User: I want to learn what makes an antibody Fv better against phosphoribosylpyrophosphate synthetase from Fulvivirga.
The target, possibly one domain of the enzyme, is: MSTHNLKPLSEVIDDLKKKGFDTDFIYRDGKLHAMNKDKSYNAEDITIKEEYRFEGDSDPADMSILYAIVTSDGEKGSVVDTYGAESDTDLEEFLGHARYEA
The starting Fv, heavy chain (HC) then light chain (LC), is: VH: QVQLVQSGAEVKKPGSSVKVSCKASGGTFSKDTIGWVRQAPGQGLEWVGSVVFINLFPNYARKFQGRVTITADKSSNIAYMELTSLRFEDTAVYYCARAENSDDDDSGSSHPNGMDVWGQGTTVTVSS VL: QSALTQPPSASGSPGQSVTISCTGTYNGLQEYGYVSWYQQHAGKVPKLMIFEVSKRPSGVPDRFSGSKSGNTASLTVSGLQAEDEADYYCSSFIRLLYEWVFGGGTKLTVL

Predicted complex (target, then binder):
């Protein structure tokens, strides 16, 4: 788990890009979609490598979690979940079925 | 060299629907995003939604979720925006715009750049 | 009520510099960072002037420059010319959501 308030999300994203985690993923309709590639994945195809947690300073309901992931076919990238009024509980349930590194 | 040509002006009644087309030509668009941006008379630019050509993945502004559908036809390089349940405040010029994806570089930054090519705009007037 | 706040107007005399600000909600621009600027002359389509905070597309003169500090992005137009009179919009691309947002626009008047 990454630290709160020590690095902005944009810096974490940039650090991940340097490690080859440069694919953006968006969850929709039961699958995780690699943006700008014609590929999508079930949760079983996903390994979560790291989680980074960020809070909005003005409203804790603005918390975000960025997941660094690797797919079974070797794509590396990230997906974000934003908490609060716009949180996506379907994404959380989906990722509950993914693999996690210890 | 890259051009976006939109369908012509529309006059619609409240409660009806409009579908605007945007044909892209003069380049390769497989990794590009087509965004839809509207401008009501005397007002600023407002993002409506977008579609990514490679996977036909649409994204919509929250304000329009449920009333807008954005699609694309890869074979013809045409993107479409359909807005339903039209209201008087939907009167605007609707632009399509291309955002080229950054090409592969050593950093792997694959994301849309700014919207560098714009269609001529389609005026949609909602009037009773 | 745009998530990006711009002053409604700005002005300068020919040859001077003007800076137009674009401020996001708390940490919004700092966290996502992909700011663009558009110029729109009356009755014309928008034109991309700056992308990725400070990059200029081919054909945009270097007297247009962009920067960002904290949660505020800035467009600086130096050596003002009469043809710079236009509306200017900032925009942010929110990468992991694939969403764009526009500021309310700034009318730049060249005196």
């Amino acid at each position: 788990m990454s630290t709160h308030n020590l690095k902005p999300l944009s810096e974490v994203i940039d650090d991940l890009k340097k490690k080859g985690f440069d694919t953006d993923f968006i969850y929709r309709d039961g699958k995780l979609h690699a943006m700008n590639k014609d590929k999508s994945y079930n949760a079983e195809d996903i390994t979560i490598k790291e989680e980074y947690r960020f809070e909005g300073d003005s409203d804790p309901a603005d918390m975000s979690i960025l997941y660094a992931i690797v797919t079974s076919d070797g794509e590396k990238g990230s997906v974000v979940d934003t908490y609060g009024a716009e949180s996506d509980t379907d994404l959380e349930e989906f990722l509950g079925h993914a693999r996690y590194e210890a | 060299q890259v051009q976006l040509v939109q369908s012509g002006a529309e006059v619609k009644k409240p409660g009806s629907s409009v579908k605007v087309s945007c044909k892209a030509s003069g380049g390769t668009f497989s990794k590009d995003t087509i965004g839809w941006v509207r401008q009501a008379p005397g007002q600023g630019l407002e993002w409506v939604g977008s579609v990514v050509f490679i996977n036909l993945f649409p994204n919509y502004a929250r304000k329009f979720q449920g009333r807008v559908t954005i699609t694309a036809d890869k074979s013809s390089n045409i993107a479409y925006m359909e807005l339903t349940s039209l209201r008087f405040e939907d009167t605007a010029v609707y632009y399509c715009a291309r955002a080229e994806n950054s090409d592969d570089d050593d950093s792997g930054s694959s994301h849309p750049n700014g919207m560098d090519v714009w269609g001529q705009g389609t005026t949609v007037t909602v009037s009773s | 009520q745009s998530a990006l706040t711009q002053p409604p107007s700005a002005s300068g005399s020919p040859g001077q510099s003007v800076t137009i600000s674009c401020t996001g909600t708390y940490n919004g621009l700092q966290e996502y960072g992909y700011v663009s600027w558009y110029q729109q002359h009356a009755g014309k389509v928008p034109k991309l002037m700056i992308f990725e905070v400070s990059k200029r597309p081919s054909g945009v003169p270097d007297r247009f420059s962009g920067s960002k500090s904290g949660n505020t992005a800035s467009l600086t137009v130096s050596g003002l010319q009469a043809e710079d009179e236009a509306d200017y919009y900032c925009s942010s691309f929110i990468r992991l959501l694939y969403e764009w947002v526009f500021g309310g626009g700034t009318k730049l008047t060249v005196l």
Where does it sit?

Advisor: It sits on a face made of a helix (target L9 to K18), neighboring strands (including D24, I26, R28, H33 and V80) and loops around N36 to D38 and E86. Residues are numbered sequentially along each chain. In CDR-H2, HC F57 covers target I26, R28, H33 and M35, while HC I54 and N55 reach N36 and K37. In CDR-L3, LC L96 packs against I13, L66 and V80, LC Y98 against I26 and M35, and LC R95 forms a salt bridge with D24. The structures here are models and the binding effects are estimates computed from them; no experiment has tested either.

User: The starting design is the incumbent, then. What does the HC F57E substitution do?

Advisor: F57E is predicted to destabilize the complex strongly, so the incumbent stays. F57 is the CDR-H2 aromatic that packs on target I26, R28, H33 and M35. With glutamate there, the model no longer places the binder reliably. The likely reason is that a charged side chain cannot replace a large nonpolar ring against I26 and M35, even with R28 close by.

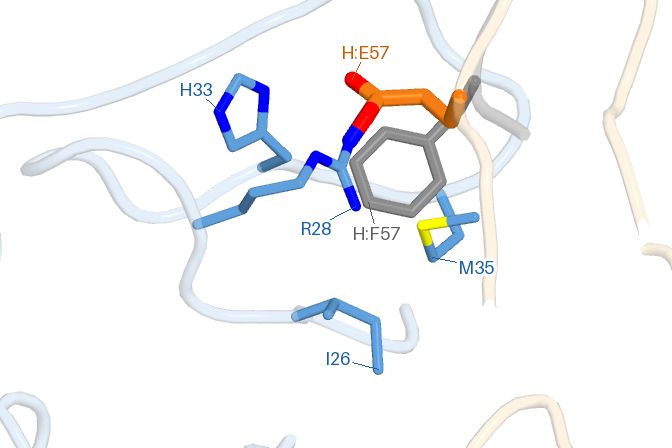
HC F57E in close-up, with the old side chain in gray, the new one in orange and target residues I26, R28, H33 and M35 in blue. These views use one predicted model apiece and draw its polar contacts as dashes; the text counts only contacts that most of the models share.

User: Next door in CDR-H2, what about HC P58D?

Advisor: By the score, this variant is superior, and D58 is carried forward in the new incumbent. P58 offers only a backbone hydrogen bond to target R28. D58 keeps that bond and adds a salt bridge to the same arginine; pairing opposite charges probably helps. There are losses elsewhere: HC N101 gives up its hydrogen bond to N36, LC Y26 leaves D57, and HC N55 swaps its bond to the K37 backbone for packing on D38.

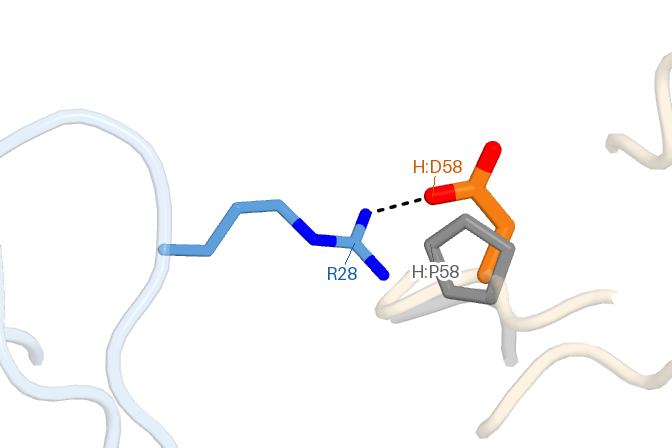
HC P58D in close-up, with target residue R28.

User: Now a double variant in CDR-H3: HC S109E with HC S110R.

Advisor: Predicted binding is reduced, and the incumbent remains. S109 lies at the edge of contact with target K17, and E109 forms a salt bridge with it. S110 sits loosely near D22, D24 and N36; R110 stays near D24 and N36 without a firm contact. The contacts don't explain the loss, since a salt bridge is gained. Nor can the pair show which substitution is responsible.

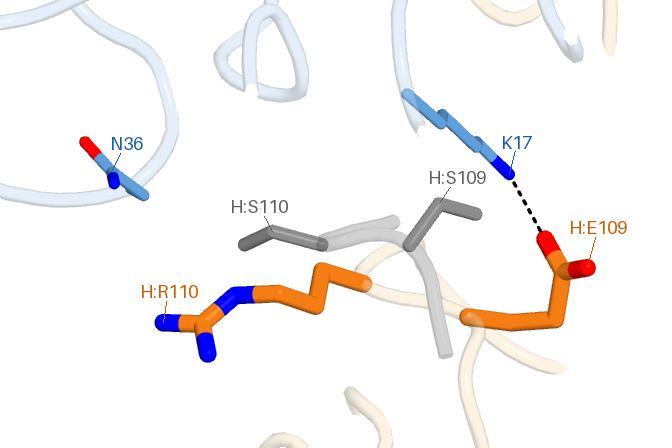
HC S109E and S110R in close-up, with target residues K17 and N36.

User: What if HC F57K and LC L96F are made together?

Advisor: The pair is far inferior by the score, so neither is kept. In the incumbent, F57 covers I26, R28, H33 and M35, and LC L96 packs on target L9 and V80. The variant has no dependable placement, so its new contacts can't be read. Lysine, like glutamate, puts a charge where a nonpolar ring sat, which may account for much of the damage. The effect of L96F on its own remains unknown.

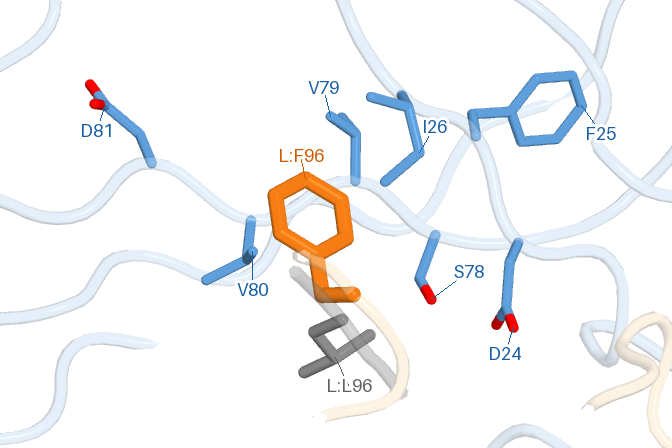
LC L96F laid onto the earlier design's pose, with target residues D24, F25, I26, S78, V79, V80 and D81.

User: And HC N55E, also in CDR-H2?

Advisor: It is predicted to destabilize the complex, and N55 is retained. The asparagine side chain hydrogen-bonds to the backbone of target A34 and packs on D38. E55 holds no steady contact, and the whole pose shifts: HC I54 leaves N36 and K37, HC R62 trades its salt bridge with E86 for a hydrogen bond to T82, and HC D58 ends up near D29, another acid. A negative charge beside D38 is probably unwelcome.

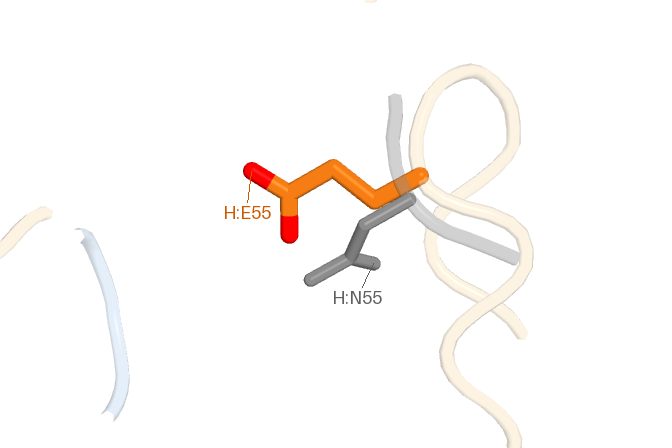
HC N55E with the old binder laid onto the new pose; no target residue is close enough to be drawn.

User: Turning to CDR-L3, how does LC L96T fare?

Advisor: Predicted binding is improved, and T96 joins D58 in the new incumbent. L96 packs on target L9 and V80, whereas the smaller, more polar threonine touches only V80. HC R62 also loses its salt bridge with E86. Fewer contacts and a better prediction sit oddly together, and nothing in the modeled interface explains the gain.

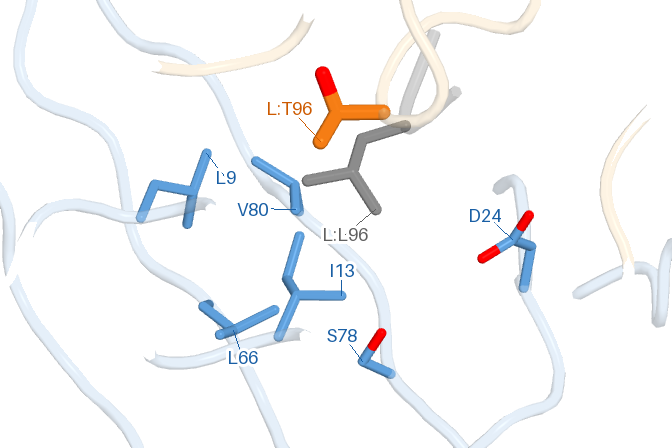
LC L96T in close-up, with target residues L9, I13, D24, L66, S78 and V80.

User: Does an acid in CDR-H3, HC S107D, change anything?

Advisor: No, predicted binding is essentially unchanged, and the incumbent keeps S107. The serine only grazes target K17, and D107 makes no lasting contact at all. An aspartate could in principle attract that lysine, but here it seems to stay too far from the target to matter.

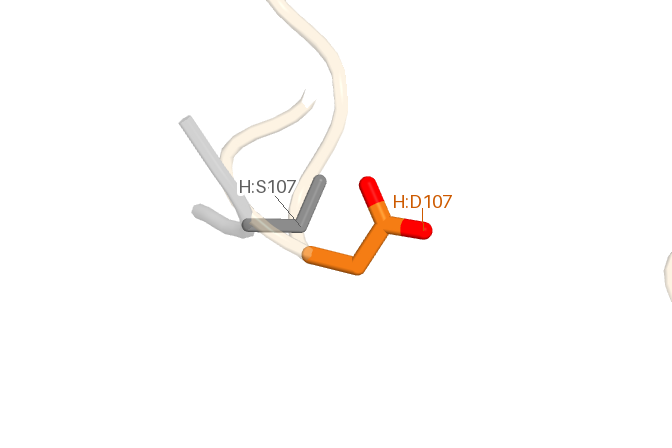
HC S107D in close-up; no target residue is close enough to be drawn.

User: And the opposite charge one residue on, HC G108R?

Advisor: This one is also level with the incumbent, which stays. G108 lies at the fringe of target K17 and D22. R108 remains at that fringe, near K17, K18 and D22. Any attraction to D22 may be offset by the two lysines, which carry the same charge as arginine.

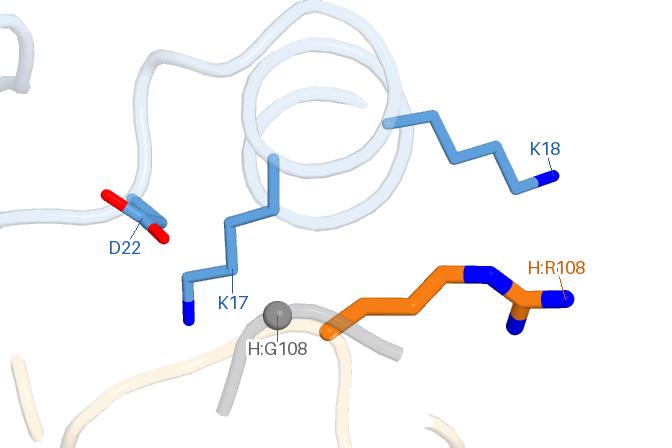
HC G108R in close-up, with target residues K17, K18 and D22.

User: What does LC Y98K do in CDR-L3?

Advisor: It is predicted to be severely destabilizing, so Y98 stays. The tyrosine hydrogen-bonds to target D24 and packs on D24, I26 and M35. With lysine, the binder no longer has a trustworthy pose. A positive charge might seem suited to D24, but it presumably doesn't make up for losing the aromatic ring over I26 and M35.

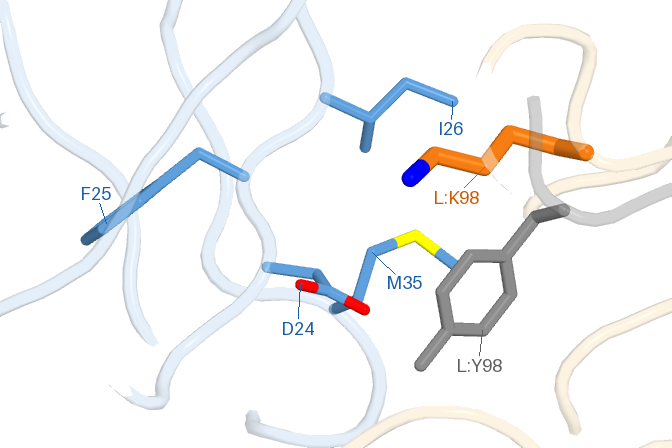
LC Y98K in close-up, with target residues D24, F25, I26 and M35.

User: Consider HC S110P together with LC T96L, which puts the original leucine back.

Advisor: The double variant is inferior by the score, and the incumbent keeps S110 and T96. The S110 side chain hydrogen-bonds to the backbone of target D22; proline cannot do that, and P110 merely skirts D24. L96 packs on V80, just as T96 does. The pose shifts, bringing LC Y32 onto S10 and I13. The lost hydrogen bond may contribute, but the two substitutions aren't separated.

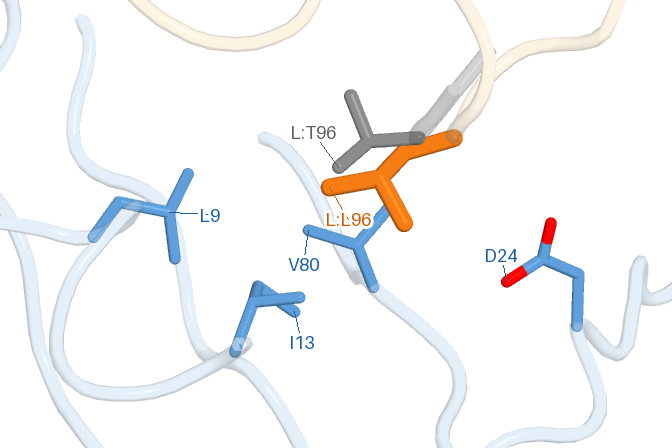
LC T96L in close-up, with target residues L9, I13, D24 and V80.

User: How about two aspartates, HC F57D and LC Y32D?

Advisor: Predicted binding is drastically reduced, and both aromatics are retained. F57 has its usual packing on I26, R28, H33 and M35, while LC Y32, in CDR-L1, packs on target L9 and hydrogen-bonds to S64. The variant has no reliable placement. Once more a charge replaces the F57 ring, a plausible cause, though Y32D could share the blame.

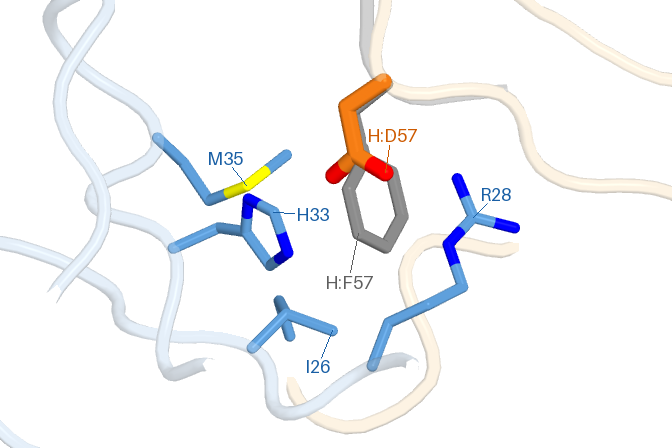
HC F57D laid onto the earlier design's pose, with target residues I26, R28, H33 and M35.

User: Would a larger aromatic help in CDR-L1, with LC Y26W?

Advisor: It makes no real difference to the prediction, so Y26 remains. In the incumbent this tyrosine has no steady contact with the target, and W26 finds none either. Extra aromatic surface likely counts for little where it doesn't meet the target.

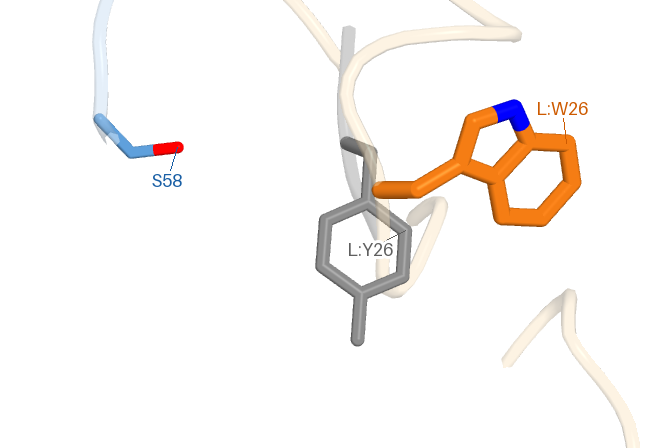
LC Y26W in close-up, with target residue S58.

User: Next, HC N101Y in CDR-H3 combined with LC T96W.

Advisor: The pair is predicted to stabilize the complex, and Y101 and W96 both enter the new incumbent. N101 only brushes target M35, whereas Y101 packs on N36. T96 packs on V80; W96 covers L9 as well. Elsewhere, HC K31 packs on N36, HC R62 regains its salt bridge with E86, and LC R95 gains one with D14. Larger aromatic surfaces are a reasonable explanation, but the gain belongs to the pair.

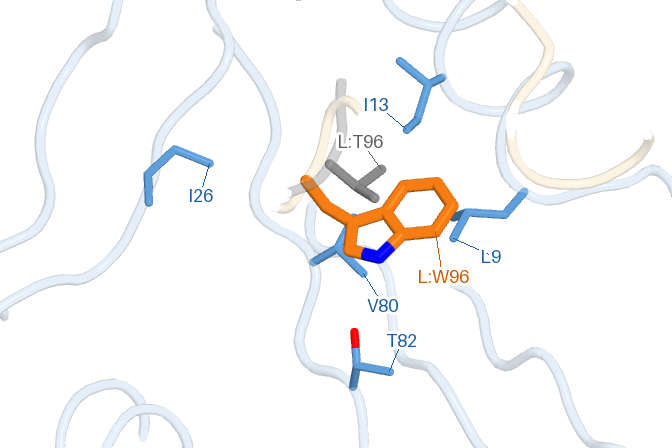
LC T96W in close-up, with target residues L9, I13, I26, V80 and T82.

User: In that new background, what do HC S107D and HC G108R do together?

Advisor: Predicted binding holds steady, and the incumbent is kept. S107 lies loosely near target K18 and G108 near K17. D107 has no steady contact, and R108 merely approaches D22. HC S110 now packs on D22, without a visible benefit. Both charges probably sit too far out to count.

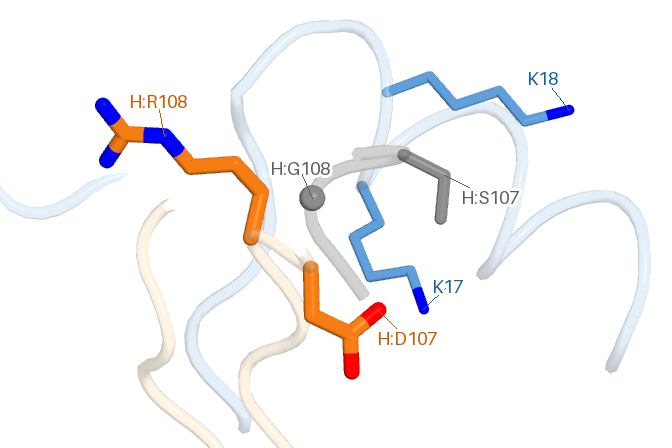
HC S107D and G108R in close-up, with target residues K17 and K18.

User: And HC S107D alone in this background?

Advisor: Again the prediction is about the same, and S107 stays. The serine's faint contact with K18 disappears, and D107 puts nothing steady in its place. As before, the side chain seems too remote for its charge to matter.

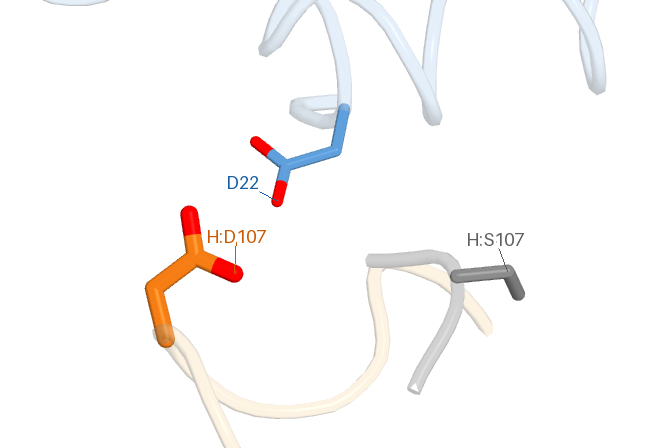
HC S107D with the old binder laid onto the new pose, with target residue D22.

User: What if HC S107D is paired with HC S110P?

Advisor: This variant neither gains nor loses appreciably, so the incumbent stands. D107 is again without steady contact. S110 makes a backbone hydrogen bond to target K17; P110 packs on K17 and D22 instead, and HC S109 also packs on K17. The new packing may make up for the lost bond.

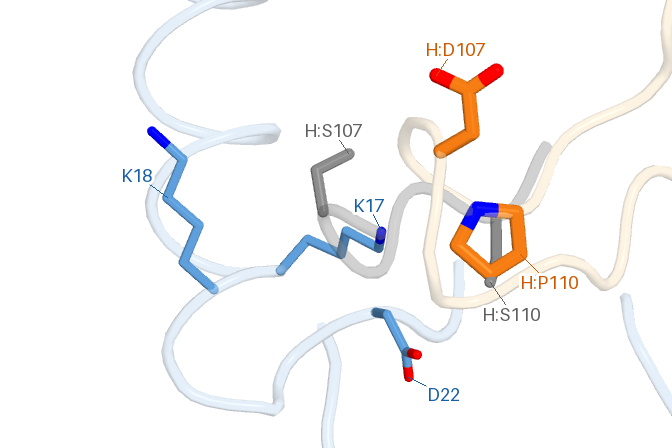
HC S107D and S110P in close-up, with target residues K17, K18 and D22.

User: Where does that leave the design?

Advisor: The best design overall is the incumbent with HC P58D, HC N101Y and LC L96W, predicted to be far superior to the start.
Its sequences, heavy chain then light chain, are: VH: QVQLVQSGAEVKKPGSSVKVSCKASGGTFSKDTIGWVRQAPGQGLEWVGSVVFINLFDNYARKFQGRVTITADKSSNIAYMELTSLRFEDTAVYYCARAEYSDDDDSGSSHPNGMDVWGQGTTVTVSS VL: QSALTQPPSASGSPGQSVTISCTGTYNGLQEYGYVSWYQQHAGKVPKLMIFEVSKRPSGVPDRFSGSKSGNTASLTVSGLQAEDEADYYCSSFIRWLYEWVFGGGTKLTVL

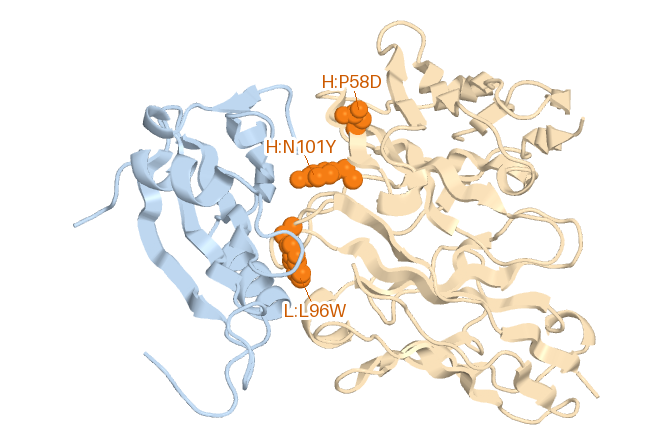
The whole final complex, with the target in pale blue, the binder in pale orange and the side chains that differ from the start as orange spheres.

User: So what does this target want from a binder?

Advisor: The predictions favor aromatic side chains at its nonpolar patches. HC F57 belongs over I26, R28, H33 and M35: every variant with a charge there fails badly, though only glutamate is tested alone. LC Y98 serves I26 and M35, and lysine is a poor substitute.

Charge helps where it meets a partner. HC D58 pairs with R28, and the final model also pairs LC R95 with D14 and D24, HC R62 with E86 and HC K74 with D38, although those three binder residues are never varied. HC 55 favors a neutral, hydrogen-bonding asparagine; avoid an acid there, near D38.

LC 96 is less settled. Threonine alone beats leucine, and tryptophan does better still, but only alongside HC Y101, so neither aromatic can claim that gain. Phenylalanine is seen only in a failed pair.

HC 107 and 108 tolerate charge without rewarding it, and LC 26 is indifferent to a larger aromatic. HC 110 depends on context: proline appears in one weaker pair and one neutral pair. A new salt bridge is no guarantee either, as HC S109E with S110R shows. The predictions favor keeping the aromatic core, matching charges at close range, and expecting little from residues at the rim.